Biochemist: A lone arginine stands among the acidic, polar and hydrophobic residues at this site on a bacterial acyl-CoA thioesterase. The target sequence is: MTERRIYYEDTDAGGVVYYANYLRYLEQGRTEFLRARGLSVRALHEHGYLIPVMHLEIDYLVPAVLDDLIRVDTTVQEITNATCTLGQQVVRISDGEILVDAKVTLACLGPGKKARRLPRELMQALKGE

The starting nanobody, numbered sequentially along its chain, is: QVQLVESGGGVVQTGDSLMLSCTVSGHTSSIYAMGWFRQTPRKQREFVAAILWFSDFEIYGNSVKGRFTVSRDNAKNMVYLRMNSLKPEDTAVYFCAVIIGRGGGGIKPERYDYWGQGTQVTVSS

Predicted structure:
Amino acid sequence: MTERRIYYEDTDAGGVVYYANYLRYLEQGRTEFLRARGLSVRALHEHGYLIPVMHLEIDYLVPAVLDDLIRVDTTVQEITNATCTLGQQVVRISDGEILVDAKVTLACLGPGKKARRLPRELMQALKGE
Amino acid sequence: QVQLVESGGGVVQTGDSLMLSCTVSGHTSSIYAMGWFRQTPRKQREFVAAILWFSDFEIYGNSVKGRFTVSRDNAKNMVYLRMNSLKPEDTAVYFCAVIIGRGGGGIKPERYDYWGQGTQVTVSS
Repeated sequence: MTERRIYYEDTDAGGVVYYANYLRYLEQGRTEFLRARGLSVRALHEHGYLIPVMHLEIDYLVPAVLDDLIRVDTTVQEITNATCTLGQQVVRISDGEILVDAKVTLACLGPGKKARRLPRELMQALKGE
Repeated sequence: QVQLVESGGGVVQTGDSLMLSCTVSGHTSSIYAMGWFRQTPRKQREFVAAILWFSDFEIYGNSVKGRFTVSRDNAKNMVYLRMNSLKPEDTAVYFCAVIIGRGGGGIKPERYDYWGQGTQVTVSS
């Protein structure tokens, strides 16, 4: 879970968060989700693993505006030997409104950028073991 | 189509605790959030608490913050409201409500798609 304030720099000419910025917030949410479970992205990278996004579905339900305080919630929806699907929601803290609902599928690349089974430490972090 | 059934209401004394339950049945695969509201005969429906279905986010109305706790059991399709330190002003019909499908959440009753029949809670002085 991560929290952030919306600033002018996050907004577009229409006075709402520019839609592409949510992808950055979602990525930060996934990074902190793993960190809270004992796994840093740096440690994976140092061991030669990359965890790219294979697929993203995103629904923009209610726009965030200047001074909103938002949080990104991340849950595990599915784990296979080679992929993980995470549900992510952007929530406005003041009223609990779900602003964005997303489904993100990650794959694992090992040394040589070859597709790999998810490493054990990643599986353990995803399952909460 | 979902159906909601509240239970656990009753008559209690000031300072007592009470647990309400809400069972959700029907087409539950798209639940986004569950909420509790309450209503007295001469007032608009008041927000009590809400919980997101797939996260630990909870939000409370100012009048119940610190005294009430909302929780859920996704495996049983249930949501709960534990009410501590009850006061006479907590006397109301309590409704559980659900948000299905497209987003939203929050404290406004018009955001909620389906409602239970309500359960009476009466707190004696």

How do they meet?

Structural biologist: That arginine, target R71, forms a salt bridge with D56 in the nanobody's CDR2. Nearby, binder L52 and F57 cover target V91, while Y32 in CDR1 hydrogen-bonds to target D101. All structures and binding outcomes here come from computed models, not measurements. Each variant is compared with the reference, the best design so far.

Biochemist: What do S55->R and F57->Q in CDR2 do, with G105->Y in CDR3?

Structural biologist: They are predicted to destabilize the complex. Originally S55 touches target D73, and F57 lies against target R71, V91, I93 and G96. Glutamine may cover that largely hydrophobic patch poorly, but the variant has no reliable pose to check.

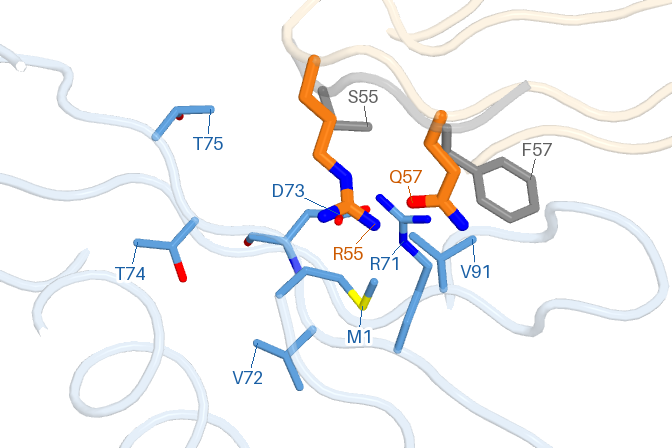
F57->Q and S55->R overlaid on the earlier pose near target R71, D73 and V91, with old side chains gray, new ones orange and target residues blue. Here and below, any dashes link polar atoms that lie close in one sampled model; the text counts only contacts that most of the models share.

Biochemist: And G105->A alone?

Structural biologist: This too is predicted to destabilize the complex. The glycine only grazes target G96, E97 and I98, and the alanine variant cannot be placed with confidence, so contacts offer no explanation.

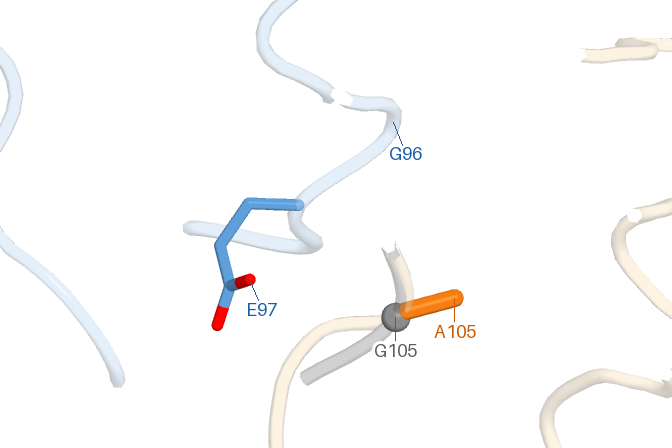
G105->A overlaid on the earlier pose beside target G96 and E97.

Biochemist: Suppose G105->A comes with Y32->R and G106->A.

Structural biologist: That combination is predicted to stabilize the complex greatly and becomes the reference. R32 keeps the tyrosine's contact with target I98 and turns the hydrogen bond to D101 into a salt bridge. In CDR3, where the glycines made glancing contact, A105 meets target D95, and A106 and I107 hydrogen-bond to its backbone. The salt bridges from binder D56 to target R71 and binder R111 to target E97 disappear, as does D56's unfavorable closeness to target D73. No single replacement can take the credit.

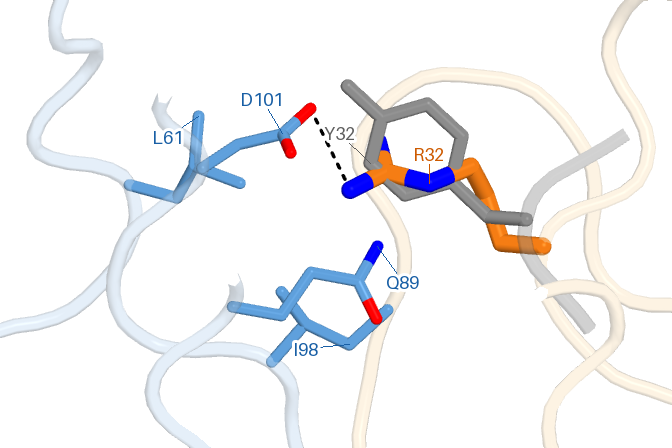
Y32->R near target I98 and D101.

Biochemist: What about G103->T in CDR3?

Structural biologist: It is predicted to stabilize the complex, and is carried forward. The glycine has no steady partner, whereas threonine reaches target L61 and V62, which plausibly suit its methyl group. Binder R102 also gains contact with target D59 and a salt bridge to D101, and the A105 backbone bonds to target E97, although binder I59 leaves target D95.

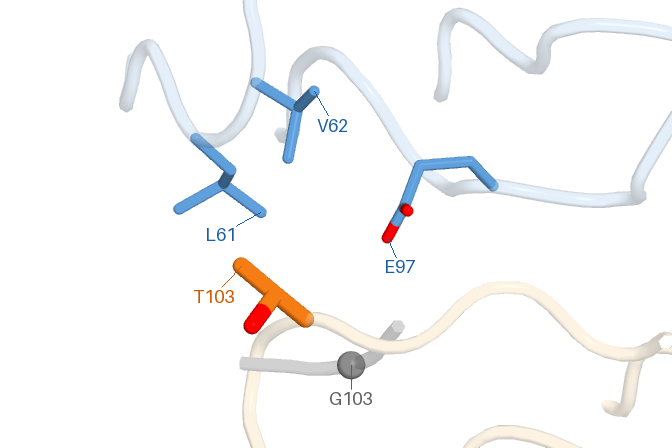
G103->T beside target L61, V62 and E97.

Biochemist: How do R32->K, F54->L and G104->S fare?

Structural biologist: A large destabilization is predicted, with no dependable pose. In the reference, R32 pairs with target D101, F54 in CDR2 spreads over the target strands around T75 and Q89, and the G104 backbone bonds to target E97. Even chemically modest replacements could disturb any of these.

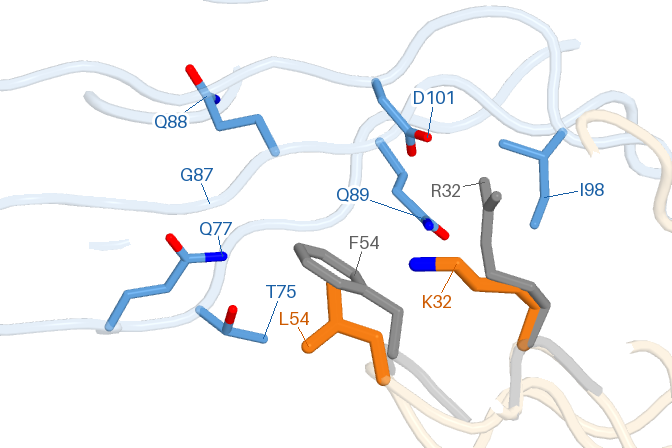
F54->L and R32->K overlaid on the earlier pose near target T75, Q89 and D101.

Biochemist: Take T103->G, A105->G and I107->T, all in CDR3.

Structural biologist: The set is predicted to destabilize the complex. G103 only brushes target L61 and I98, and G105 keeps its backbone bond to target E97 but loses alanine's packing. T107 holds target D95 as isoleucine does. Lost side-chain contact seems to outweigh a restored salt bridge from binder R111 to target E97.

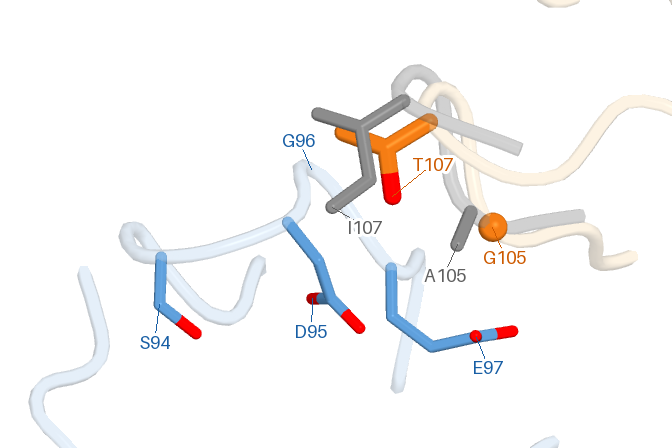
A105->G and I107->T along target S94, D95, G96 and E97.

Biochemist: And I107->T with W53->T in CDR2 and I100->T in CDR3?

Structural biologist: These are predicted to stabilize the complex, giving a new reference with all three threonines. Binder positions 53 and 100 have no steady target contact before or after, and 107 keeps its packing and backbone bond with target D95. The contacts do not explain the gain.

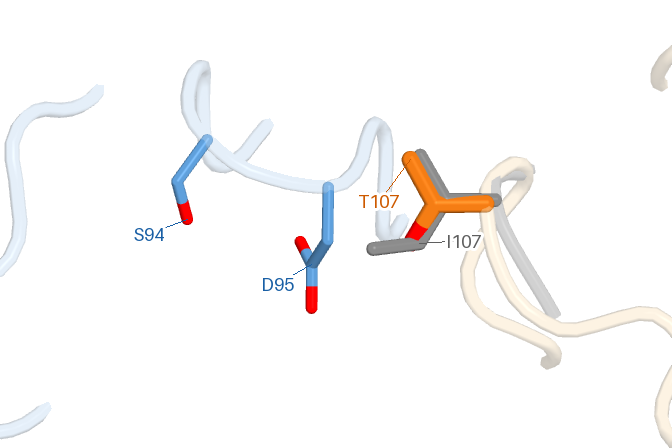
I107->T beside target S94 and D95.

Biochemist: What happens with S55->N, F57->L and T107->Y?

Structural biologist: The complex is predicted to be strongly destabilized, and its arrangement is uncertain. S55 in the reference hydrogen-bonds to target D73, F57 covers target R71, V91 and I93, and T107 sits against target D95. Crowding at 55 or 107, or losing the ring at 57, could be responsible.

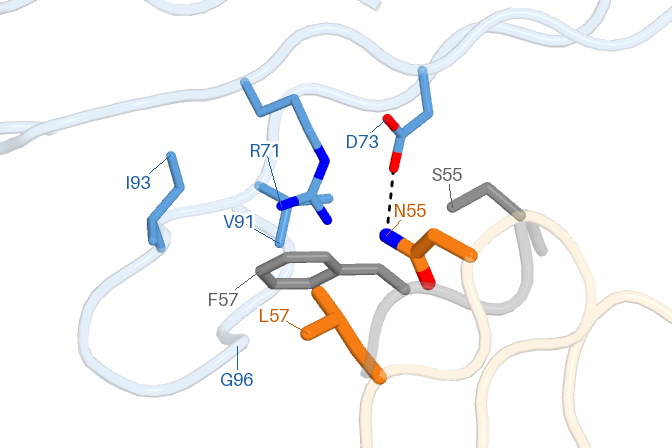
F57->L and S55->N near target R71, D73, V91 and I93.

Biochemist: What does F57->Y do by itself?

Structural biologist: Predicted stability is essentially unchanged, so F57 stays. Tyrosine preserves the ring contacts with target R71, V91 and I93 and adds a hydrogen bond to the I93 backbone. That bond may only repay the cost of taking the hydroxyl out of water.

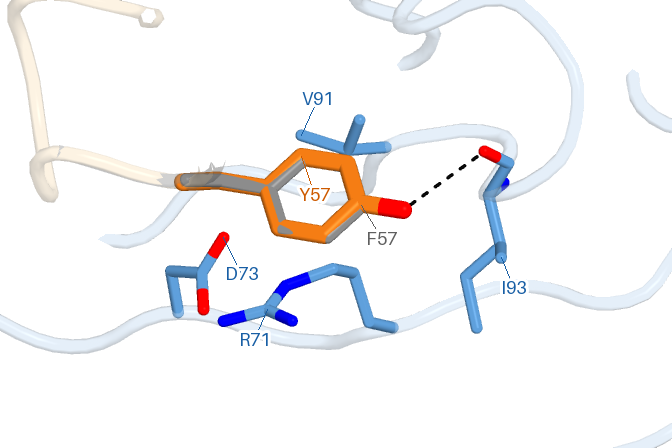
F57->Y against target R71, V91 and I93.

Biochemist: And G104->P?

Structural biologist: Proline is predicted to destabilize the complex sharply. It trades glycine's backbone bond to target E97 for packing and a backbone bond with target I98. Binder R111 pairs with E97 again, but R32 leaves I98, and R102 loses its contact with target D59 and its bridge to D101. The rigid ring probably reshapes CDR3 at its neighbors' expense.

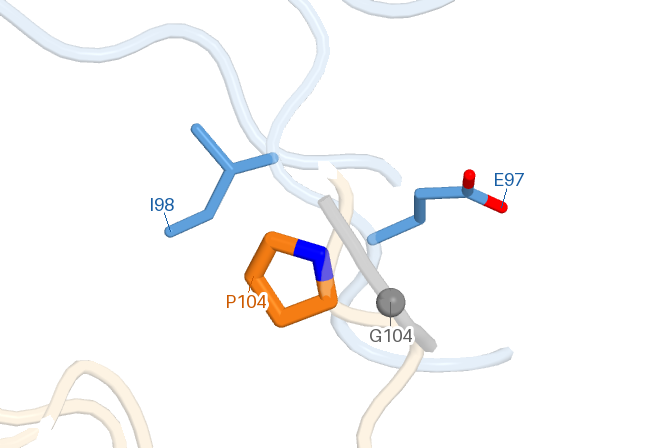
G104->P beside target E97 and I98.

Biochemist: Consider L52->N, F54->L and T103->I.

Structural biologist: Together they are predicted to destabilize the complex severely, leaving no trustworthy pose. L52 normally rests against target V91 and G96, a poor setting for a polar amide. However, the F54 ring and T103's fit against target L61 and V62 change too, so the cause is unresolved.

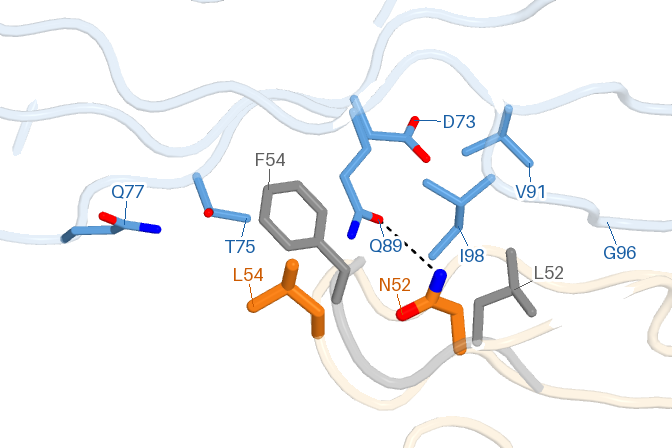
F54->L and L52->N overlaid on the earlier pose near target T75, Q89 and V91.

Biochemist: What about T103->L alone?

Structural biologist: A large destabilization is predicted. Leucine leaves target L61 and V62 for I98. Binder R32 loses its own contact with I98, and R102 loses its packing and salt bridge with target D59. The threonine's niche apparently calls for a compact side chain, not simply a hydrophobic one.

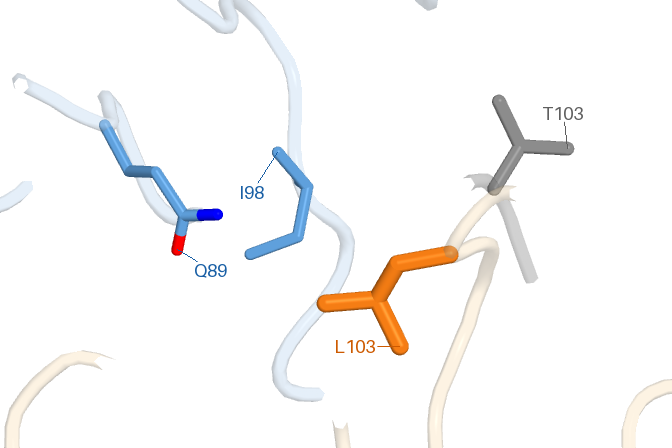
T103->L near target Q89 and I98, with the old binder overlaid on the new pose.

Biochemist: And its CDR3 neighbor, R102->I?

Structural biologist: That is predicted to destabilize the complex greatly. Arginine bridges target D59 and D101, while isoleucine finds no steady partner, and the backbone bond from binder A105 to target E97 also goes. This supports a need for reach and positive charge beside those carboxylates.

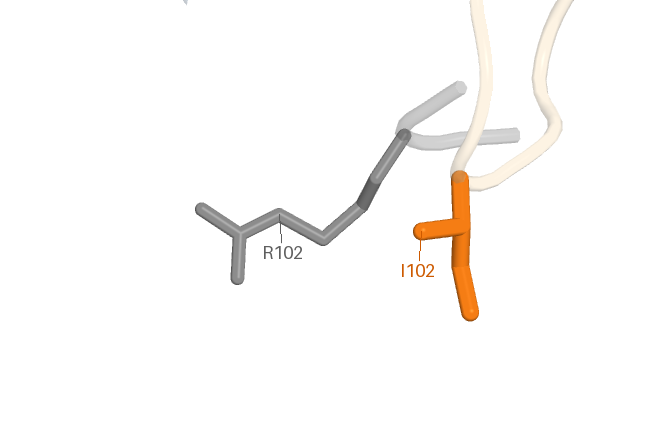
R102->I, with the old binder overlaid on the new pose and no target residue close enough to draw.

Biochemist: How about F54->W, G104->R and A106->S?

Structural biologist: The prediction is a strongly destabilized complex with no settled pose. Tryptophan may be too large for F54's place between target D73 and Q89. Alternatively, the CDR3 replacements may upset the backbone bonds from G104 to target E97 and A106 to target D95.

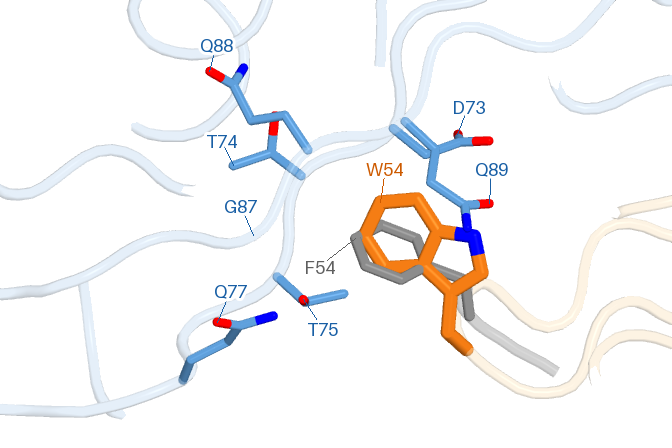
F54->W overlaid on the earlier pose near target D73, T75 and Q89.

Biochemist: What does F54->V do alone?

Structural biologist: Valine is predicted to destabilize the complex. Phenylalanine spans target D73, T75, G87, Q88 and Q89, but valine reaches only Q89, and binder R32 slips off target I98. A flat ring seems suited to lying across these strands, where glycine leaves room.

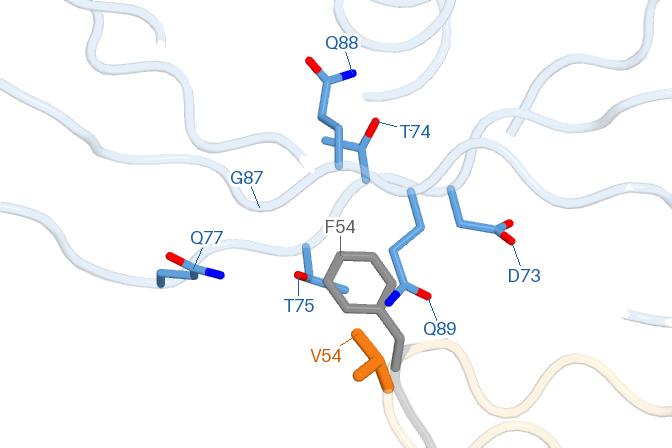
F54->V over target D73, T75, G87, Q88 and Q89.

Biochemist: And L52->F, S55->N and A106->N?

Structural biologist: They are predicted to destabilize the complex markedly, and no pose is convincing. Each enlarges a residue already touching the target: L52 at V91, S55 at D73 and A106 at D95. Crowding is plausible, though its source is unclear.

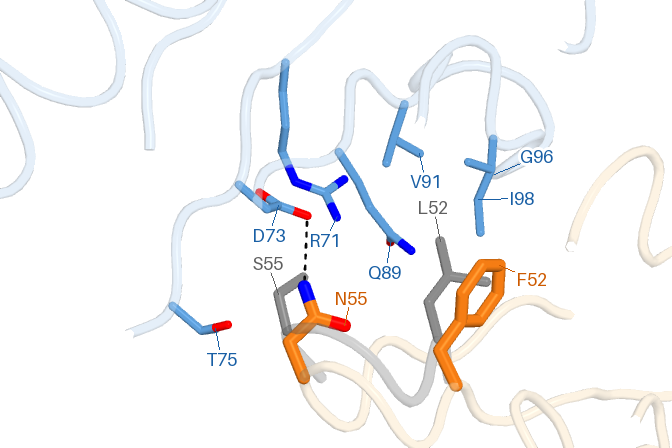
L52->F and S55->N near target D73, V91 and G96.

Biochemist: What follows from F54->A, T103->K and A105->Y?

Structural biologist: Heavy destabilization is predicted, without a reliable model of the contacts. Alanine removes the ring from the target strands, while lysine and tyrosine add bulk where small residues meet target L61, V62, D95 and E97. Any of these could contribute.

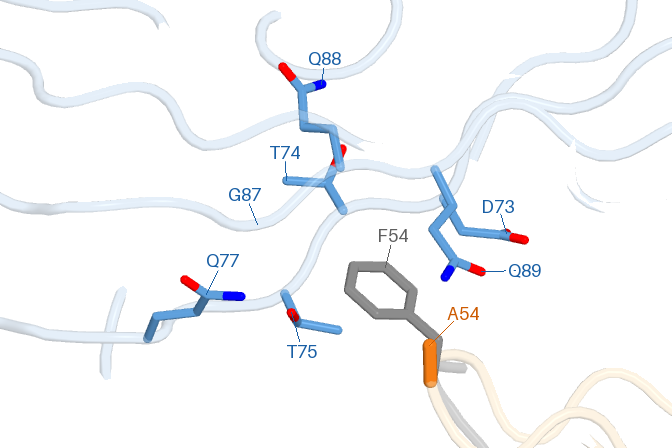
F54->A overlaid on the earlier pose near target T75, G87 and Q89.

Biochemist: And A105->G by itself?

Structural biologist: Removing that methyl group is predicted to destabilize the complex greatly. The backbone bond to target E97 survives, but packing against D95 and E97 goes. Binder R32 also loses target I98, and R102 its bridge to D101. Alanine probably steadies this version of CDR3, although it is unfavorable when added alone to the starting design.

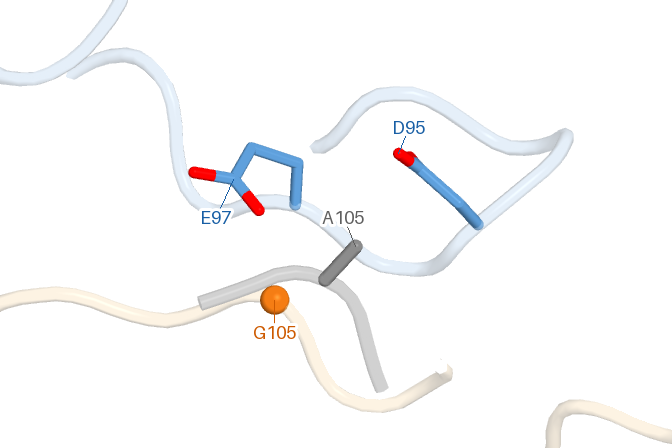
A105->G beside target D95 and E97.

Biochemist: Which design comes out best overall?

Structural biologist: The one carrying Y32->R, W53->T, I100->T, G103->T, G105->A, G106->A and I107->T. It is predicted to form a far more stable complex than the start, with a confidently modeled interface. Its sequence is: QVQLVESGGGVVQTGDSLMLSCTVSGHTSSIRAMGWFRQTPRKQREFVAAILTFSDFEIYGNSVKGRFTVSRDNAKNMVYLRMNSLKPEDTAVYFCAVITGRTGAATKPERYDYWGQGTQVTVSS

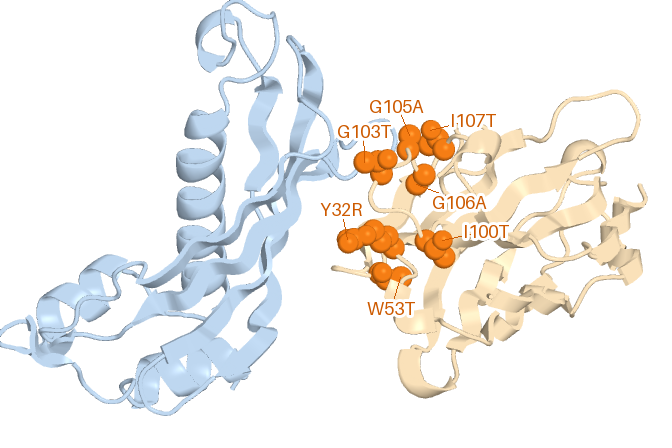
The final complex, with the target pale blue, the binder pale orange and side chains that differ from the start as orange spheres.

Biochemist: So what does this target want from a binder?

Structural biologist: The predictions favor arginine at binder 102, facing target D59 and D101, with R32 also pairing with D101. They favor phenylalanine at 54 across the strands, and phenylalanine or tyrosine at 57 over target R71, V91 and I93. L52 and S55 are worth keeping, though they are only ever replaced in combinations. In CDR3, they favor compact threonine at 103 against target L61 and V62, then glycine, two alanines and threonine, whose backbone bonds to target E97 and D95. They argue against losing the charge at 102, shrinking 54, placing leucine at 103 or proline at 104, and returning 105 to glycine once the surrounding contacts are in place.